# Designing a minibinder for a LolA family protein

The target is a LolA family protein from *Sandaracinus amylolyticus*.

Target sequence: MSTRPGPKFLVSFALAALLATAGIARGQSGDADEATVVLAEVRARYGALRGLRARFEQRFHHRFHERDDRWRGRIALQRPGRLRIDYDVPRGRVLASDGTRIVSYEPEPAPGQYYEQAASEDAMPIALGLLMGVDLPEDAVQARLVDARQTGFVGSVIELRPSAPVAHYERVWLYVDRAEGRRGRVHRVMIIDHAGNTNRFDLIAQVENPPLAESTFVFRPPASARRIEP

Starting binder: MRRSDLSYTPIDFFILLHHAKRVLRFRARRGDTAEATRELIRLLERFRREEGVSLMTISRLVAFLIYISKNPEAKRLLRRYFRRVLRRMR

Modelled complex:
């Protein structure tokens, strides 16, 4: 299910975060209350943006082979629902969305292949939705704080678990800046799948509200590429 | 076949997931979850052999199916298959 959040949802989300910050009214505190505060700061920051551009470095760790694959590329986001991911390594992989349809293109093996699908919760990880400013229902995720000694990160790390299981991942870690002026900025996203593999994205040189042409979010696969149908 | 057994292909994953849902829905109406699971494992092996779908991609789908399975026999079959897939990835 998707929610069409508007400014009133962002205000409601910020109000819920304020109430969570004032957790004394509930007579309960701890790691879960702090995780809710951190998540609200993420939602507030990215919910206020019209768009975002960044470079990313990706590290995929194979749980059972003690090996890493490393990739890198560029990402652009623009509300509502527009997404463009271009890989520099491997060269030419693309993920693009115009807000209603998603195109995934794999250039290798030649001549390449692509798949199209309607935009949906199954097609988009929670972390990406948060960066795009999607206003998720409060009960869509369960959040908890990850012990700072475990991560070594200066800031807060929260674990998000979808309340209803999704196929392509089990949970996500968000590495969130807590410094004044940068509060809620996500530096790293680590997606943990059901097999225990980790897919880590370091977001580098984030530019908030950059000028982005409409053509940025239009991707037409090469004519030679094979269209994959379900 | 050009795909490495250790590579992950998101497109293949979603294709496999689509077919898994169809097999499981059909057999669930007939009440034979263990046989549906055996049929699914046979289907995944056909995709591996005939379409070159990687063991890495299959392992991630099977791990998800284990995670959501409520039937003990189905879970046991899937765990056995998962271990076999992992051994072949070494």
């Amino acid at each position: 299910m998707s929610t069409r959040p508007g400014p009133k949802f962002l205000v409601s989300f910020a109000l819920a975060a304020l109430l969570a910050t004032a957790g004394i009214a509930r007579g309960q505190s701890g790691d879960a209350d702090e995780a809710t505060v951190v998540l609200a700061e993420v939602r507030a920051r990215y919910g206020a943006l019209r768009g975002l551009r960044a470079r990313f470095e990706q590290r995929f760790h194979h749980r059972f082979h003690e090996r890493d694959d490393r990739w890198r590329g560029r990402i652009a986001l623009q509300r509502p629902g527009r997404l463009r991911i271009d890989y520099d390594v491997p060269r030419g992989r693309v993920l693009a969305s115009d807000g209603t349809r998603i195109v995934s293109y794999e250039p290798e093996p030649a001549p390449g292949q692509y798949y199209e699908q309607a935009a949906s919760e199954d097609a988009m990880p929670i972390a990406l939705g948060l960066l795009m400013g999607v206003d998720l229902p409060e009960d869509a995720v369960q959040a908890r704080l990850v012990d700072a000694r475990q991560t070594g990160f200066v800031g807060s790390v929260i674990e998000l678990r979808p309340s209803a299981p999704v196929a392509h991942y089990e949970r996500v870690w968000l590495y969130v800046d807590r410094a004044e002026g940068r509060r809620g900025r996500v530096h790293r996203v680590m997606i943990i799948d059901h097999a225990g593999n980790t897919n880590r994205f370091d977001l580098i040189a984030q530019v908030e509200n950059p000028p982005l042409a409409e053509s940025t979010f239009v991707f037409r696969p090469p004519a030679s590429a094979r269209r994959i149908e379900p | 076949m050009r795909r490495s057994d250790l590579s992950y292909t998101p497109i293949d994953f979603f294709i496999l997931l689509h077919h898994a849902k169809r097999v499981l829905r059909f057999r669930a109406r007939r009440g034979d979850t263990a046989e549906a699971t055996r049929e699914l494992i046979r289907l995944l092996e056909r995709f591996r052999r005939e379409e070159g779908v990687s063991l890495m991609t299959i392992s991630r789908l099977v791990a998800f199916l284990i995670y959501i399975s409520k039937n003990p026999e189905a879970k046991r079959l899937l765990r056995r298959y998962f271990r076999r897939v992992l051994r072949r990835m070494r």

All structures and binding effects described here are computed predictions, not experimental measurements.

## Mutant 1

What happens to binding if the starting binder's isoleucine 11 goes to tyrosine, alanine 63 to lysine and phenylalanine 82 to leucine?

Prediction: Binding is greatly reduced. In the parent, Ile11 in helix 1 nestles against target Ser104, Glu106, Gln113 to Tyr115 and Ile228. Ala63 in helix 3 meets target His194 and Ala195, while Phe82 in helix 4 only grazes the target. The mutant cannot be placed reliably. Larger side chains at 11 and 63 may crowd the interface.

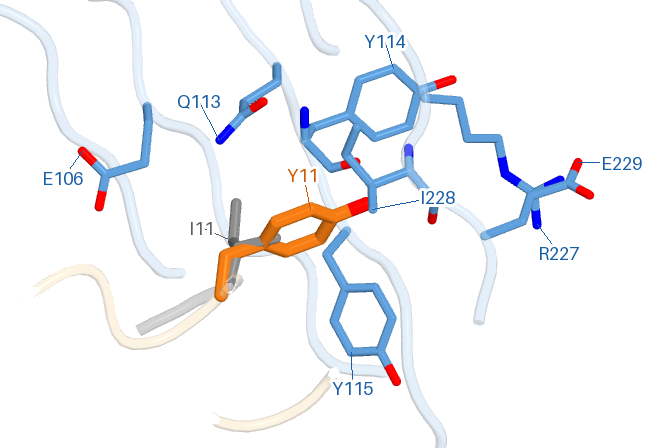
Isoleucine 11 to tyrosine, overlaid on the parent's pose near target Glu106, Tyr115 and Ile228, with the old side chain gray, the new orange and the target blue. Only one of the repeated predictions is pictured each time, with dashes for its possible hydrogen bonds; the text counts only contacts that most of the models share.

## Mutant 2

Could isoleucine 11 to arginine, arginine 60 to glutamine, alanine 63 to isoleucine and phenylalanine 64 to glutamine cost the binder some grip?

Prediction: Yes, the grip loosens greatly. The parent's Arg60, in helix 3, forms a salt bridge with target Asp193 and a hydrogen bond to the His168 backbone. Its Phe64 covers target Val166, Ala167 and His194. No dependable pose emerges, plausibly because the mutant removes that charge, makes two greasy positions polar and enlarges position 63.

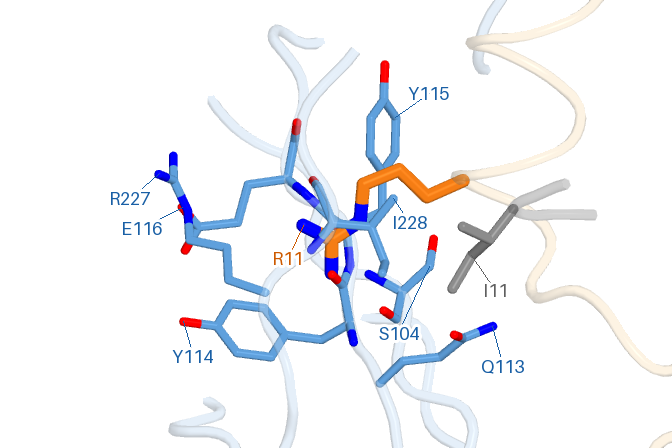
Isoleucine 11 to arginine, overlaid on the parent's pose near target Gln113, Tyr115 and Ile228.

## Mutant 3

Would phenylalanine 13 to methionine with methionine 56 to tyrosine tighten or loosen the grip?

Prediction: Loosen it. The parent's Phe13, in helix 1, lies against target Ala167 and His168; methionine keeps only His168. In helix 3, Tyr56 adds a hydrogen bond to target His62, which Met56 already touched, and reaches His65. The binder shifts, however, and the new contacts apparently do not compensate.

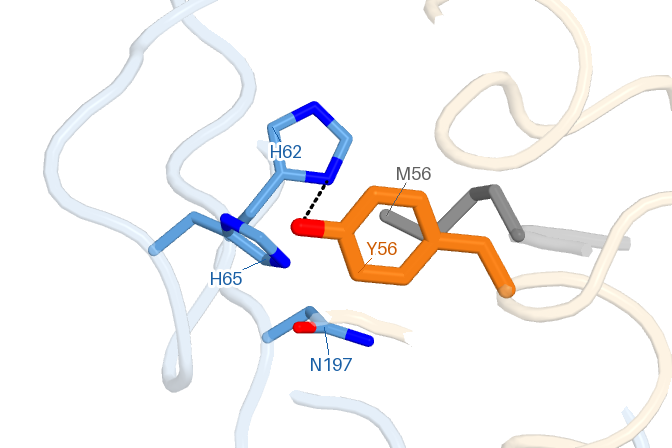
Methionine 56 to tyrosine, with target His62, His65 and Asn197.

## Mutant 4

With leucine 6 to histidine and threonine 9 to tyrosine, is the binder likely to gain or lose affinity?

Prediction: It is likely to gain. Both positions lie in the binder's opening loop. His6 keeps leucine's contacts with target His65 and Arg67 and adds a backbone hydrogen bond with His62. Tyr9, like threonine, only brushes the target.

New hydrogen bonds also join binder Arg3 to target Gln113, binder Ser7 to target Arg67, and the binder's Ile11 backbone to target Glu106. The loop seems better seated, and this mutant becomes the parent.

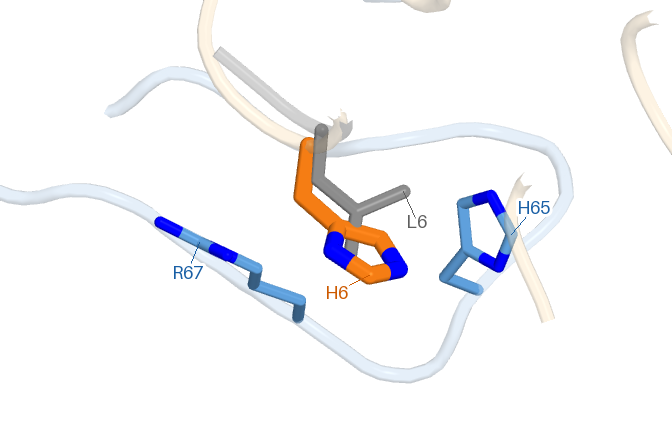
Leucine 6 to histidine, with target His65 and Arg67.

## Mutant 5

How does binding respond to histidine 6 to tyrosine, tyrosine 9 to serine and phenylalanine 64 to tyrosine?

Prediction: Binding is enhanced. Tyr6 gives up the backbone bond but lies against target His62, His65 and Arg67, partners well suited to an aromatic ring. Small, polar Ser9 hydrogen-bonds to target Glu106 and Gln113, where tyrosine made little contact. Tyr64 retains phenylalanine's partners.

Binder Arg3 and Ser7 lose their hydrogen bonds, while the backbones of binder Tyr8 and Leu86 gain bonds to target Arg93 and His65, respectively. All three substitutions carry forward, with none individually credited.

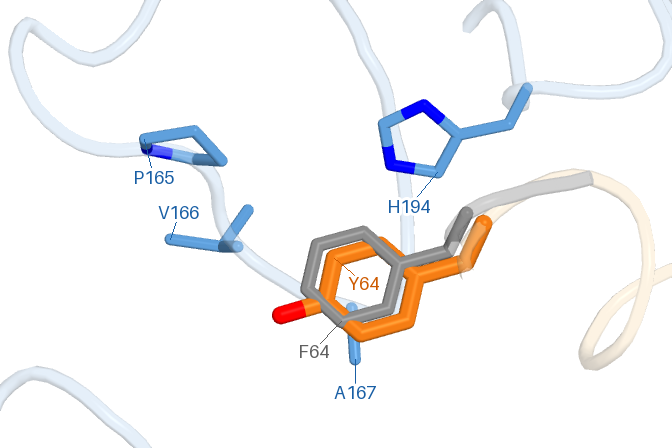
Phenylalanine 64 to tyrosine, with target Val166, Ala167 and His194.

## Mutant 6

Could serine 7 to tryptophan, tyrosine 8 to glutamine and isoleucine 11 to arginine weaken the binder's hold?

Prediction: Yes, the hold weakens. Trp7 finds no lasting partner, and Gln8 trades the backbone bond with target Arg93 for contact with target Phe60. Arg11 keeps only target Ile228 among isoleucine's neighbours and bonds to the Glu229 backbone. The pose moves and binder Ser9 loses its hydrogen bonds. A long, charged side chain probably fits the isoleucine site poorly.

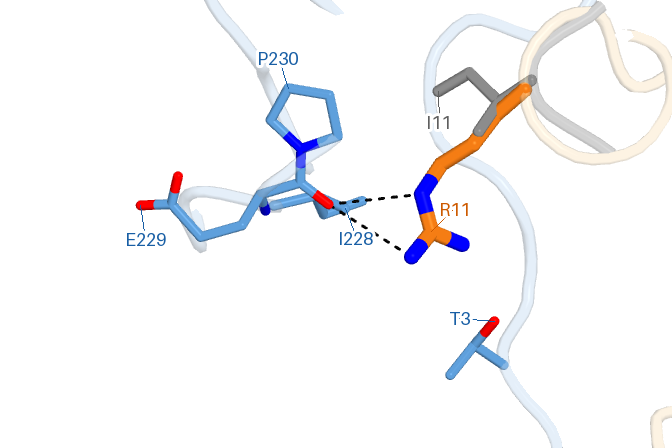
Isoleucine 11 to arginine, with the parent overlaid on the new pose near target Ile228, Glu229 and Pro230.

## Mutant 7

Would tyrosine 6 to glutamine with tyrosine 67 to asparagine strengthen or weaken the grip?

Prediction: Weaken it. Gln6 keeps target Arg67 but loses His62 and His65. In helix 3, binder Asn67 hydrogen-bonds to target His194, whereas tyrosine spread across Pro165, Glu170 and His194. Binder Arg3 gains a salt bridge with target Glu106, yet the lost aromatic surface seems to matter more.

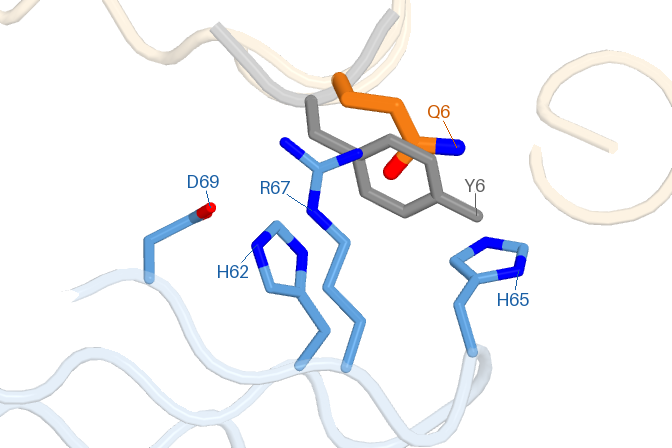
Tyrosine 6 to glutamine, with target His62, His65 and Arg67.

## Mutant 8

Is affinity likely to rise or fall with phenylalanine 14 to alanine, isoleucine 15 to valine, methionine 56 to leucine and arginine 79 to lysine?

Prediction: It is likely to rise. Leu56 adds target Phe60 to methionine's contact with His62. In helix 1, Ala14 keeps target Tyr115 but releases His168, and Val15 draws back from target Ile228. Position 79 makes no lasting contact either way.

Binder Ser9 loses its bond to target Gln113, but binder Tyr8 now settles against target Phe60 and Trp71 and hydrogen-bonds to Asn199. Trimming helix 1 may let the loop sit closer. All four substitutions enter the parent.

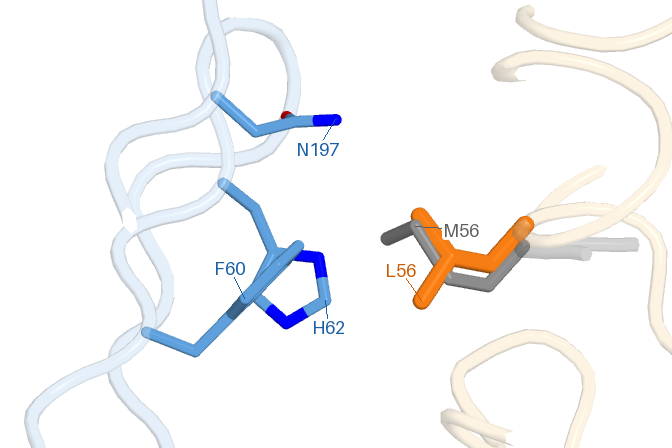
Methionine 56 to leucine, with target Phe60, His62 and Asn197.

## Mutant 9

What do serine 9 to alanine, histidine 19 to tryptophan and alanine 63 to serine mean for binding?

Prediction: Binding is much reduced. Ala9 lacks the hydroxyl that can bond to target Glu106. Trp19, in helix 1, loses histidine's glancing contact with target Pro230, while Ser63 keeps alanine's partners. The binder shifts, and its Tyr6 and Tyr8 lose links to target His62 and Arg93, respectively. Ser9 may therefore help hold the whole loop.

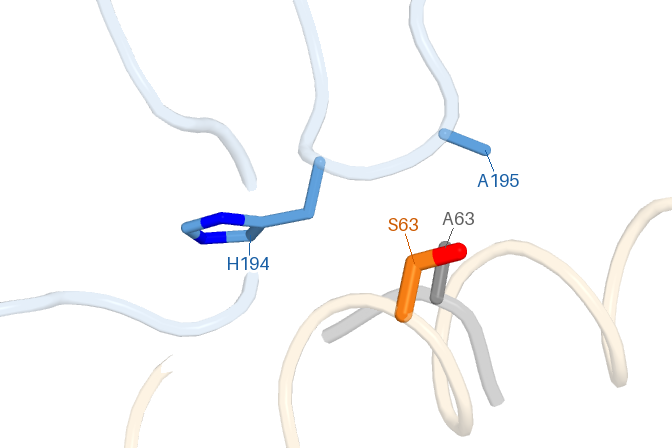
Alanine 63 to serine, with target His194 and Ala195.

## Mutant 10

Could isoleucine 11 to arginine, alanine 14 to glycine, lysine 21 to leucine and leucine 86 to alanine cost some grip?

Prediction: Yes, a great deal. The model finds no trustworthy placement. Arginine again displaces the well-packed Ile11, and glycine removes the methyl group facing target Tyr115 and may destabilise helix 1. Ala86 shortens a helix 4 side chain that reached target Phe64 and His65. The parent's Lys21 had no regular target partner.

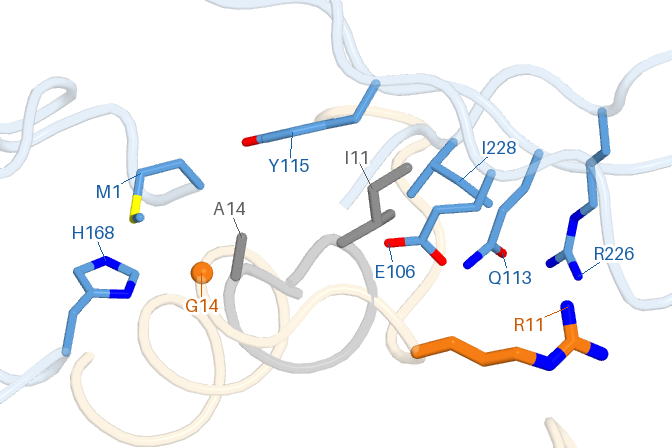
Isoleucine 11 to arginine and alanine 14 to glycine, overlaid on the parent's pose near target Glu106, Tyr115 and Ile228.

## Mutant 11

Would phenylalanine 13 to histidine with arginine 60 to glutamate tighten or loosen the hold?

Prediction: Loosen it greatly. Binder His13 leaves target Ala167 and His168. Glu60 loses the salt bridge to target Asp193 and the bond to the His168 backbone, hydrogen-bonding instead to target His62 and Asn197. The pose changes and binder Tyr6 leaves both its histidines. Repulsion between glutamate and Asp193 is a plausible contributor.

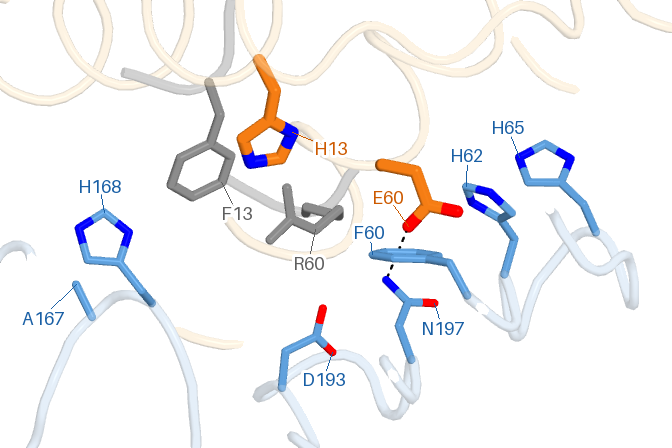
Arginine 60 to glutamate and phenylalanine 13 to histidine, with target His62, Ala167, His168, Asp193 and Asn197.

## Mutant 12

Should we expect isoleucine 11 to leucine with arginine 60 to proline to gain or lose affinity?

Prediction: It is likely to lose. Leu11 preserves isoleucine's contacts except with target Ile228. Pro60 touches target Asp193 but offers neither the salt bridge nor the bond to His168, and proline can distort a helix. Binder Tyr8 also loses its bond to target Asn199. Proline looks the likelier cause, although leucine is not tested alone.

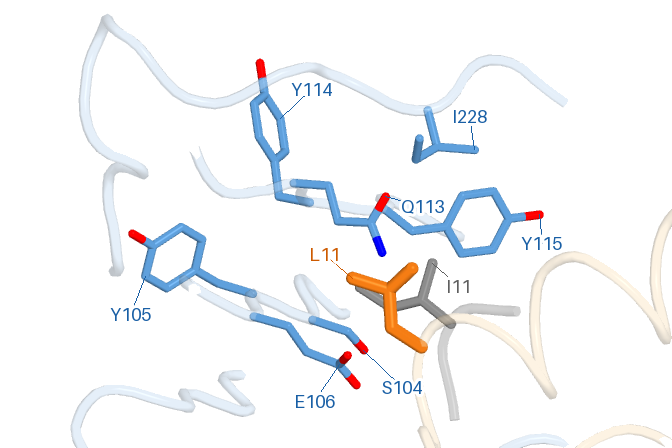
Isoleucine 11 to leucine, with target Ser104, Glu106, Tyr115 and Ile228.

## Mutant 13

What is the binding consequence of histidine 18 to methionine with tyrosine 64 to methionine?

Prediction: Binding falls sharply. Met18, in helix 1, keeps histidine's contact with target Pro230. Met64 retains target Ala167 but loses Val166 and His194, suggesting that this patch needs a broad ring. The binder slides, and its Tyr6 parts from target His62 and His65.

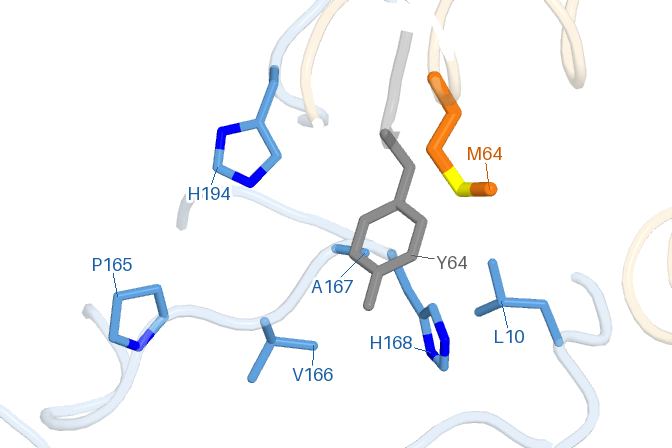
Tyrosine 64 to methionine, with target Val166, Ala167 and His194.

## Mutant 14

Could tyrosine 8 to methionine, isoleucine 11 to lysine and alanine 14 to methionine loosen the grip?

Prediction: Yes, severely. The binder adopts a different pose. Met8 has none of tyrosine's contacts, Lys11 leaves the isoleucine site and skims target Glu229 and Pro230, and Met14 exchanges target Tyr115 for a faint touch on His168. Losing two neighbouring anchors together probably explains the move.

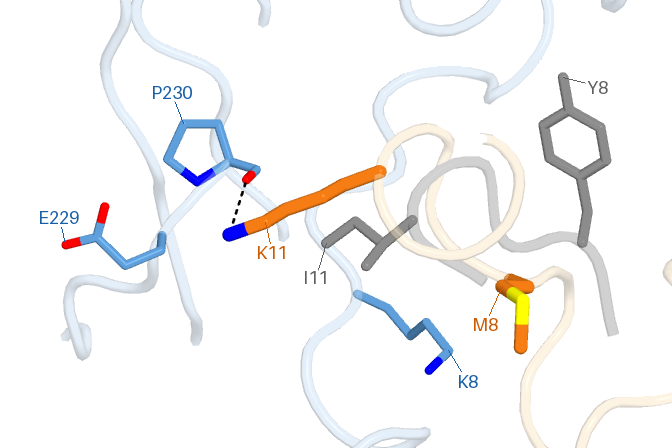
Isoleucine 11 to lysine and tyrosine 8 to methionine, with the parent overlaid on the new pose near target Glu229 and Pro230.

## Mutant 15

Would tyrosine 6 to phenylalanine with valine 62 to alanine tighten or loosen the grip?

Prediction: Neither, likely. Phe6 still meets target His62, His65 and Arg67, suggesting that the ring matters more than the hydroxyl. Binder position 62, in helix 3, stays clear of the target, and binder Arg3 loses its contact with target Pro109. The parent is retained.

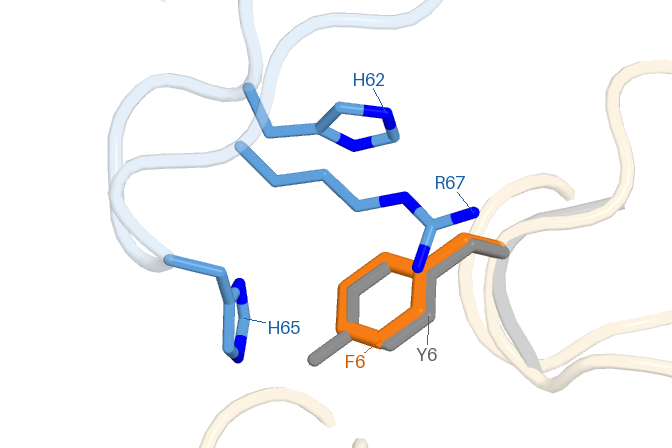
Tyrosine 6 to phenylalanine, with target His62, His65 and Arg67.

## What this target wants

The best design is mutant 8, which includes the substitutions retained from mutants 4 and 5. It is predicted to bind far better than the starting binder, with a confidently modelled interface.

Final binder: MRRSDYSYSPIDFAVLLHHAKRVLRFRARRGDTAEATRELIRLLERFRREEGVSLLTISRLVAYLIYISKNPEAKRLLKRYFRRVLRRMR

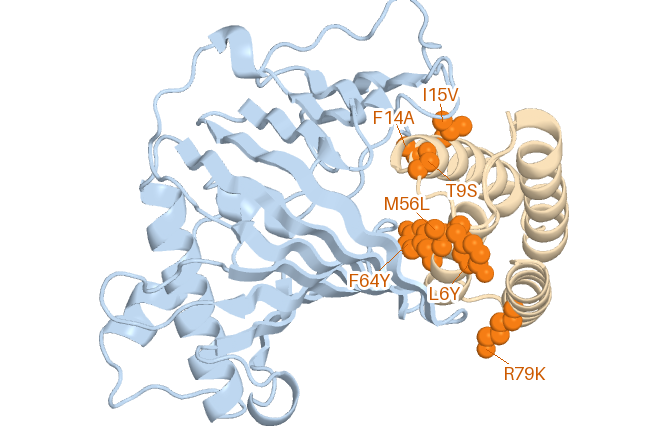
The final complex, with the target pale blue, the binder pale orange and side chains that differ from the start as orange spheres.

Every mutant combines substitutions, so preferences at single positions are inferences. In the binder's opening loop, the predictions favor an aromatic ring at 6 against target His62, His65 and Arg67. They also favor tyrosine at 8 for target Phe60, Trp71 and Asn199, and serine at 9 for target Glu106.

In helix 1, they favor isoleucine at 11 against the target strands around Glu106 and Tyr115, phenylalanine at 13 against target Ala167 and His168, and room-saving alanine and valine at 14 and 15.

In helix 3, they favor leucine at 56 beside target Phe60 and His62, positively charged arginine at 60 for target Asp193, and alanine at 63. Aromatic rings at 64 and 67 cover target Pro165 to Ala167 and His194, while Leu86 in helix 4 meets target Phe64 and His65.

The predictions argue against charged or bulky residues at 11, removing the positive charge at 60, and trading the rings at 6, 8, 13, 64 and 67 for flexible or small polar side chains, even when the replacement gains a hydrogen bond.